# Designing a minibinder for a uracil-DNA glycosylase-like protein

The target is a uracil-DNA glycosylase-like domain-containing protein from Actinomycetota.

Target sequence: MTTLADLLRPGLAAVTVGVNPAPISVAAGHYYQGAAGQTFYRRLAAVGLLPPGSGYEDDRAYAGGVGFSDVVKRPTRKAEEVDKSELAYGRALLEDKLTQVGTQLVIFTFKKAATALLGDFPGHGLLSPTRQLAGARVFVMPGPYEKSDRTARALEELKHHLLTESS

Starting minibinder: MSKKKRKIRKKIEILKEAKSLSSLRYLVEEFAERDISDPEVREKLRKVAEIENFEEARREAIKVLREFGKKLK

Computed backbone of the complex, before any changes:
């Protein structure tokens, strides 16, 4: 099966997690290709997690300290094609991966990944310190169609968190 | 029960929840690639991924894991 390899190492500031790779991203060999992915990368840049430069955004973000993984590695056109058995296995595997690299922050790309792993939808933005995953704080990226003021508040919250953690 | 035996039981539970041939094949391949070091068991799981009928494939995958679990005592 052809898929996207994890971009994981110790010392990452955050790890981004989606449900599974899209076929267009697998074909490119890079994370989050397409219009929704462009929005996600603009938001990473806004909070200081995507260095400027040339080349693919996932490579640039990874060099800057942001990892990339998926709950399930099987590519599908729609995340809904991934079933609960795959998510159950993927969650356990992801928790082991996150524990091994020791990341302190997980960014779910959209609510689908967060809902799949946490149960009920936990809300957008930086979750309560009691809602951790493998010892990491959790941020849920608002969807591309969420109201702009809600998105701006979530991104400011994340930016503030990142600045206080670097102290 | 041993930690390895518990991990095999968890895999069987996961396989019981699979709803499609595509999902089952993915899981079986992941188990063979990531979780199982025994070469005979890995080969048996890879052969299960070639089965075309979903219910037959799931039964065979569970059977392979049950037999392996018995050997772990």
């Amino acid at each position: 099966m052809t898929t996207l390899a994890d971009l994981l190492r110790p010392g990452l500031a955050a790890v981004t997690v989606g449900v599974n790779p899209a076929p267009i991203s697998v074909a490119a060999g890079h994370y989050y290709q397409g219009a929704a992915g462009q929005t996600f990368y603009r938001r990473l840049a806004a909070v200081g997690l995507l260095p400027p430069g040339s080349g693919y955004e996932d490579d640039r973000a990874y060099a800057g300290g942001v990892g990339f993984s998926d709950v399930v590695k099987r590519p599908t056109r729609k995340a809904e094609e991934v079933d609960k058995s795959e998510l159950a296995y993927g969650r356990a595997l992801l928790e082991d991966k996150l524990t091994q690299v020791g990341t302190q922050l997980v960014i779910f790309t959209f609510k689908k990944a967060a809902t799949a792993l946490l149960g009920d939808f936990p809300g957008h933005g930086l979750l309560s310190p009691t809602r951790q995953l493998a010892g990491a704080r959790v941020f849920v990226m608002p969807g591309p169609y969420e109201k702009s003021d809600r998105t701006a508040r979530a991104l400011e919250e994340l930016k503030h968190h990142l600045l206080t953690e670097s102290s | 029960m041993s930690k390895k035996k518990r991990k095999i039981r968890k895999k069987i539970e996961i396989l019981k929840e699979a709803k499609s041939l595509s999902s089952l094949r993915y899981l079986v391949e992941e188990f063979a690639e990531r979780d199982i070091s025994d070469p005979e068991v890995r080969e048996k799981l890879r052969k299960v991924a070639e089965i075309e009928n979903f219910e037959e494939a799931r039964r065979e995958a569970i059977k392979v894991l049950r037999e392996f679990g018995k050997k772990l005592k």

Every structure and effect described here comes from prediction, not measurement.

## The contacts along the target's helix

The first step, Glu17Leu + Arg34Val, makes a much poorer predicted binder. Originally, Glu17 in binder helix 1 rests against target Ser85, while Arg34 in helix 2 lies against target Leu93, close to the like-charged Lys97. Valine removes that charge but shortens the reach. The variant cannot be placed reliably, and the starting sequence remains the working design.

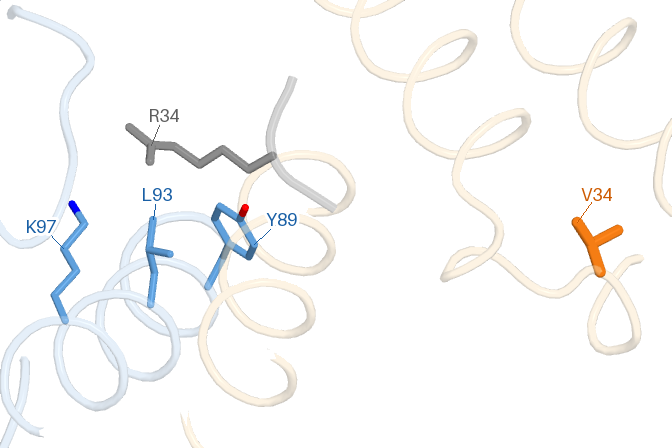
Arg34Val overlaid on the earlier pose near target Tyr89, Leu93 and Lys97, with the old side chain gray, the new one orange and target residues blue. Dashes in these pictures mark polar contacts in a single prediction; the description keeps to bonds found in a majority of the models.

Ala18Gly + Arg34Phe is computed to be strongly unfavorable. Binder loop position 18 still grazes target Asp83 and Ser85, but Phe34 loses Leu93 and only brushes Tyr89. Binder Ser23 gains packing against Asp83. Arginine's long, flexible chain may matter more than its awkward charge, although glycine could also loosen the loop.

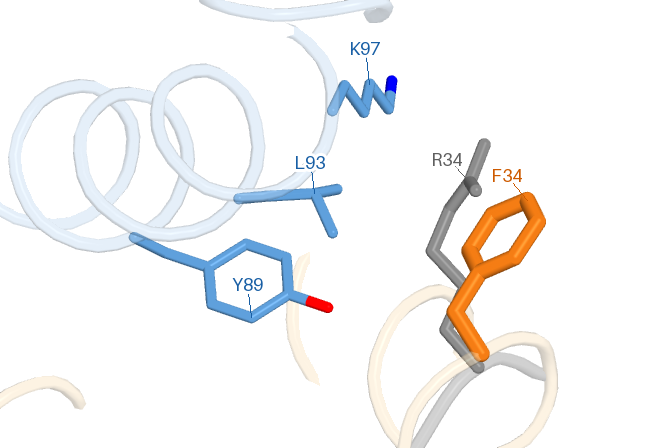
Arg34Phe beside target Tyr89, Leu93 and Lys97.

With Leu27Tyr + Glu30Lys, predicted affinity decreases sharply. In binder helix 2, Leu27 nestles among target Ser85, Glu86 and Tyr89, and Glu30 also leans on Tyr89. No dependable complex emerges, perhaps because tyrosine fits leucine's space badly or the charge reversal is disruptive.

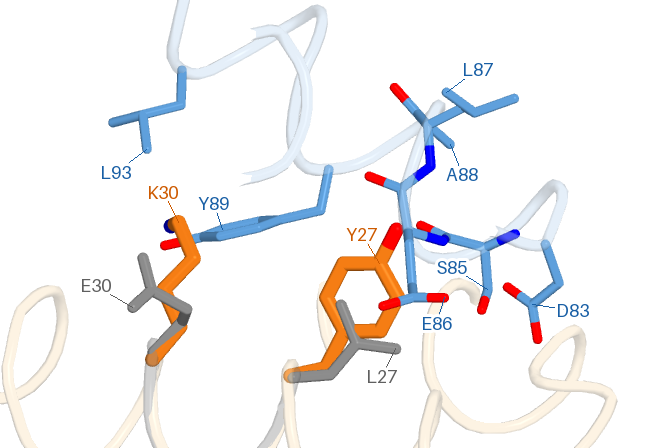
Leu27Tyr + Glu30Lys overlaid on the earlier pose near target Ser85, Glu86 and Tyr89.

## The binder's loop and its flanking helices

Ser22Lys + Glu29Arg gives a better predicted binder and becomes the working design. Both positions are in binder helix 2. Lys22 only skims target Arg74, as serine did, and position 29 has no lasting target contact before or after. The binder becomes more positive, but the contacts do not explain the gain.

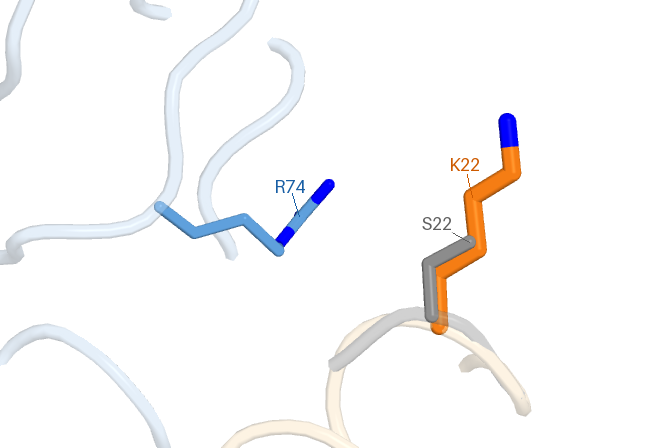
Ser22Lys beside target Arg74.

Ala18Gln + Leu27Asn is far less likely to bind, by the model, and its placement is uncertain. Glutamine enlarges a binder loop residue close to target Asp83 and Ser85. Asparagine puts a polar amide where leucine meets Tyr89, plausibly sacrificing hydrophobic packing.

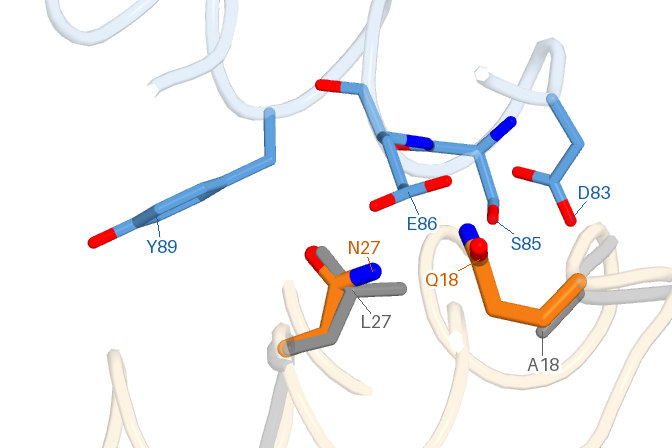
Ala18Gln + Leu27Asn overlaid on the earlier pose near target Asp83, Ser85, Glu86 and Tyr89.

Ile14Leu + Ala18Arg is predicted to be highly damaging. Ile14, in binder helix 1, sits against target Ser85 and Tyr89. Leucine branches differently, while arginine adds considerable bulk to the loop. Without a trustworthy pose, neither edit can be singled out.

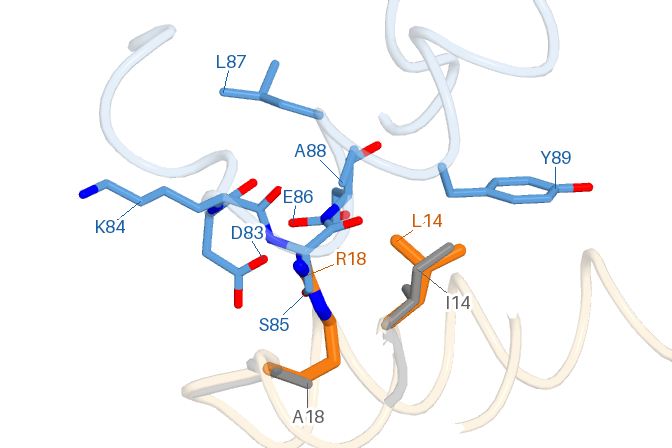
Ile14Leu + Ala18Arg overlaid on the earlier pose near target Asp83, Ser85 and Tyr89.

Predicted affinity drops steeply with Lys22Ser + Glu30Phe, and the model finds no convincing arrangement. Binder Ser22 was compatible with the starting complex, so suspicion falls more on the bulky Phe30 beside target Tyr89, though the reversion may contribute.

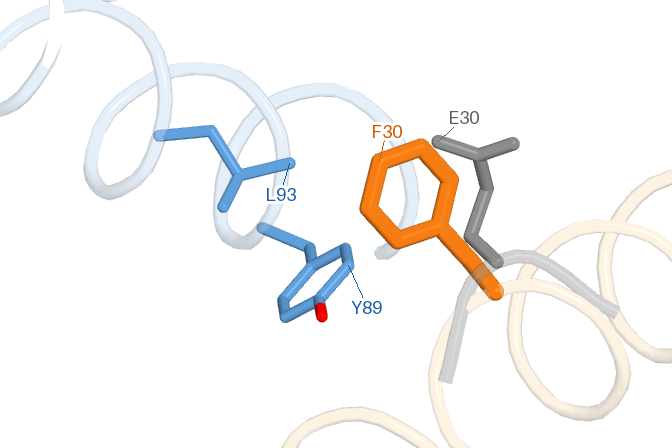
Glu30Phe beside target Tyr89 and Leu93.

Ala18Tyr + Leu27Tyr is also a far poorer predicted binder, with no reliable pose. Two large rings replace compact binder side chains near target Ser85. Crowding is a reasonable inference, but Tyr27 again arrives with a second edit.

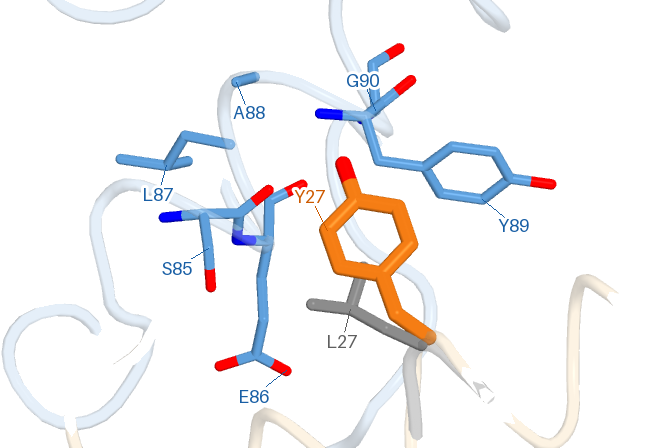
Leu27Tyr overlaid on the earlier pose near target Ser85, Glu86 and Tyr89.

## The patch around target Arg74, Asp83 and Glu86

Lys11His + Ser23Ala is computed to be favorable, and both edits join the working design. In binder helix 1, His11 lightly touches target Tyr89, where lysine had no steady contact. In helix 2, Ala23 trades serine's hydrogen bonds to target Asp83 and Glu86 for packing against both, and binder Lys19 adds packing against Asp83.

Hydrogen bonds need not be a net gain, since polar groups must shed water to form them. Alanine also favors helices, though the benefit cannot be assigned to it alone.

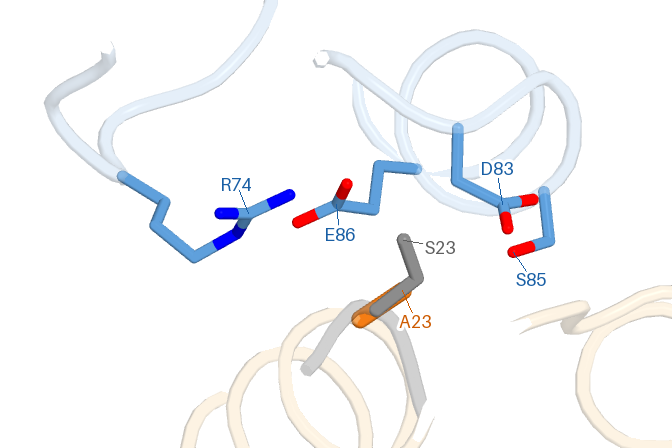
Ser23Ala among target Arg74, Asp83, Ser85 and Glu86.

Lys22Glu + Tyr26Phe is predicted to be very damaging, even though binder Glu22 forms a salt bridge with target Arg74. Tyr26, in helix 2, contacts target Met1, Val72, Lys73, Arg74 and Glu86 and hydrogen-bonds to the Lys73 backbone. Phenylalanine, lacking the hydroxyl, loses both interactions with Lys73 and keeps the rest. That loss may outweigh an exposed salt bridge, or Glu22 may itself be unhelpful.

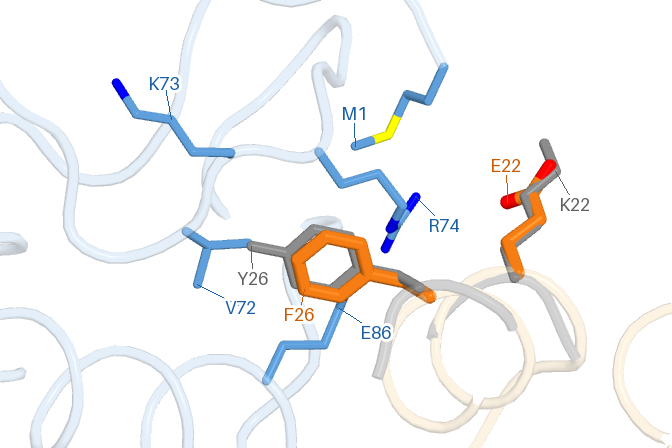
Lys22Glu + Tyr26Phe near target Met1, Val72, Lys73, Arg74 and Glu86.

By the model, Ile14Thr + Tyr26Leu is much less likely to bind, and no pose is well supported. Threonine offers less hydrophobic surface to target Ser85 and Tyr89. Leucine has neither the broad ring nor the hydroxyl that binder Tyr26 presents to the target loop.

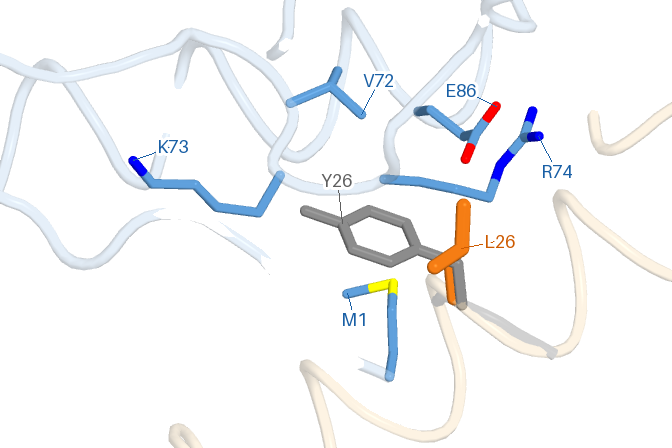
Tyr26Leu overlaid on the earlier pose near target Val72, Lys73, Arg74 and Glu86.

Tyr26Lys + Glu30Leu brings a large decrease in predicted affinity and leaves the docking unresolved. Lysine replaces the binder's ring with a positive charge near target Arg74, while leucine removes the carboxylate beside Tyr89. Either could be costly.

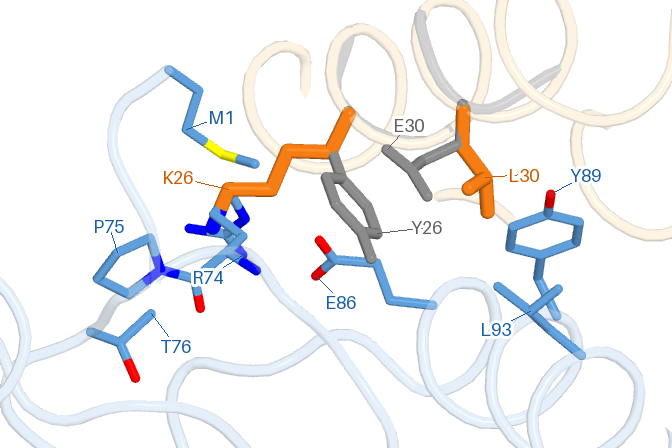
Tyr26Lys + Glu30Leu overlaid on the earlier pose near target Arg74, Glu86 and Tyr89.

## Target Tyr89 and its surroundings

Predicted affinity increases with Glu30Asp + Arg58Lys, and the pair is carried forward. The shorter Asp30 keeps its packing against target Tyr89 and adds a hydrogen bond. Binder His11 now presses against that ring, and the hydrogen bond from binder Asp35 to Tyr89 gives way to a backbone hydrogen bond involving binder Phe31. Position 58, in helix 4, makes no steady target contact with either residue, so Asp30 is the likelier cause, though it is not tested alone.

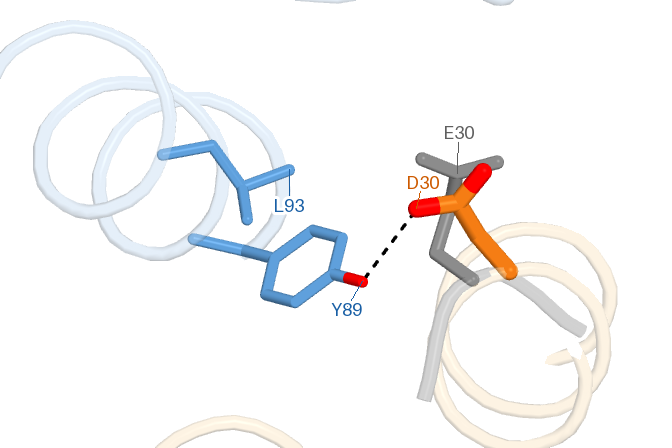
Glu30Asp beside target Tyr89 and Leu93.

Ser20Leu + Leu27Phe is computed to be markedly unfavorable and yields no credible complex. Binder loop residue Ser20 only grazes target Asp83, whereas Leu27 is central. Phenylalanine is hydrophobic too, so shape may matter as much as polarity there, if Leu20 is not responsible.

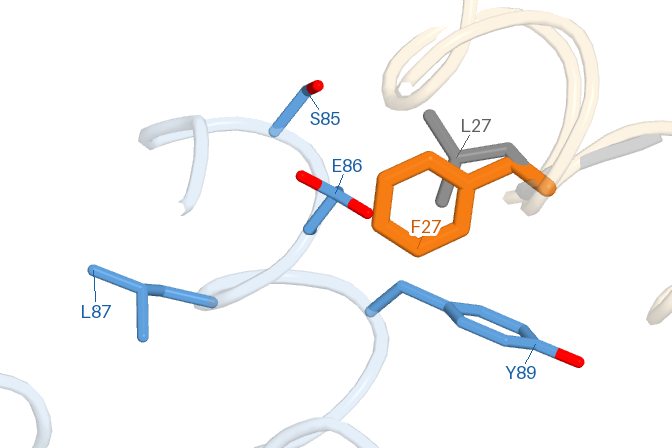
Leu27Phe overlaid on the earlier pose near target Ser85, Glu86 and Tyr89.

Ala18Gly + Phe31Leu makes a much poorer predicted binder whose position is unclear. Leucine could in principle keep the backbone hydrogen bond between Phe31, in binder helix 2, and target Tyr89. The ring may help hold that geometry, or glycine may make the loop too flexible.

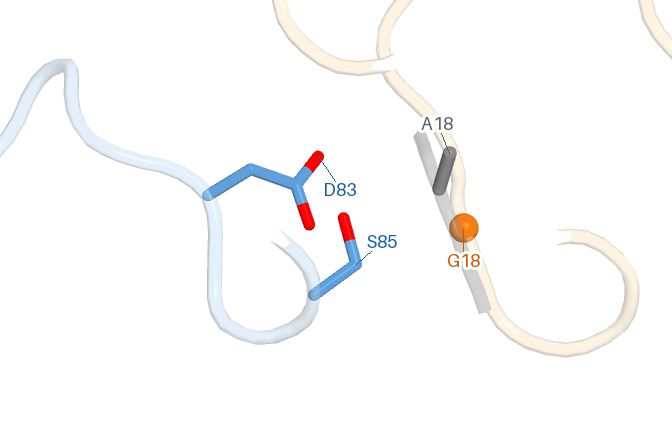
Ala18Gly overlaid on the earlier pose near target Asp83 and Ser85.

His11Tyr + Lys22Trp is predicted to be severely damaging. Both enlarge binder side chains, one against target Tyr89 and one at the rim near Arg74. With no secure pose, crowding remains a guess, and the working design is unchanged.

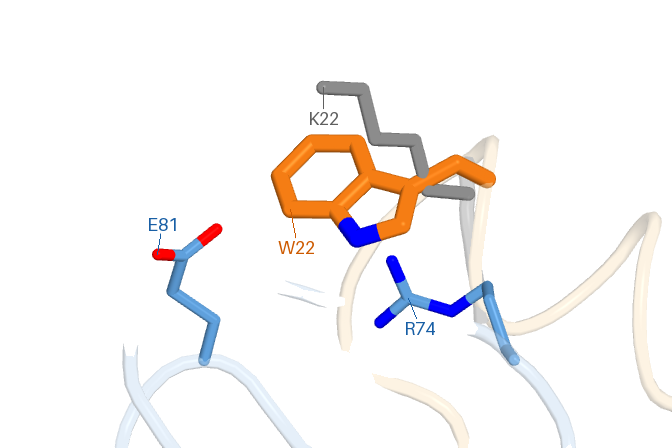
Lys22Trp overlaid on the earlier pose near target Arg74 and Glu81.

## The whole interface

The best design carries Lys11His + Ser22Lys + Ser23Ala + Glu29Arg + Glu30Asp + Arg58Lys. It is a far better predicted binder than the start, with a confidently modelled interface.

Final sequence: MSKKKRKIRKHIEILKEAKSLKALRYLVRDFAERDISDPEVREKLRKVAEIENFEEAKREAIKVLREFGKKLK

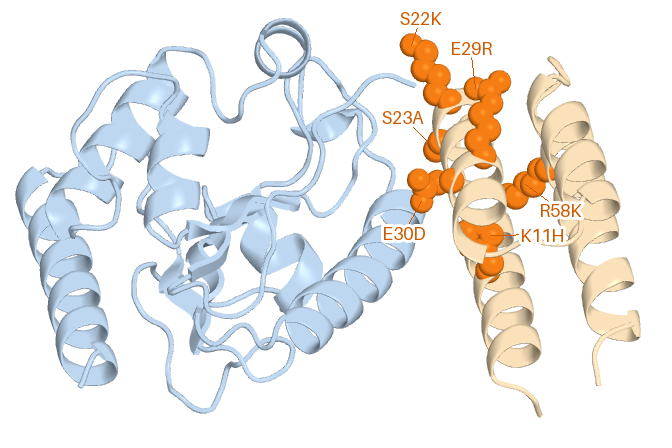
The final complex, with the target pale blue, the binder pale orange and side chains that differ from the start as orange spheres.

The predictions favor a binder that surrounds target Tyr89, using histidine at 11, compact hydrophobic residues at Ile14 and Leu27, a short hydrogen-bonding acid at 30, and the backbone of Phe31. Against the target's loop, they favor binder Tyr26, whose ring packs broadly and whose hydroxyl can reach the Lys73 backbone. A small Ala23 suits target Asp83 and Glu86, the backbone of binder Lys19 bonds to Asp83, and binder Arg34 reaches Leu93 despite the nearby Lys97.

They disfavor variants that put rings or a polar amide at binder position 27, lose Tyr26, replace Ala18, or place hydrophobic or positive residues at 30. Because all edits come in pairs, these preferences are inferences about individual positions. Together they suggest that a close fit matters more here than added bulk or an extra salt bridge.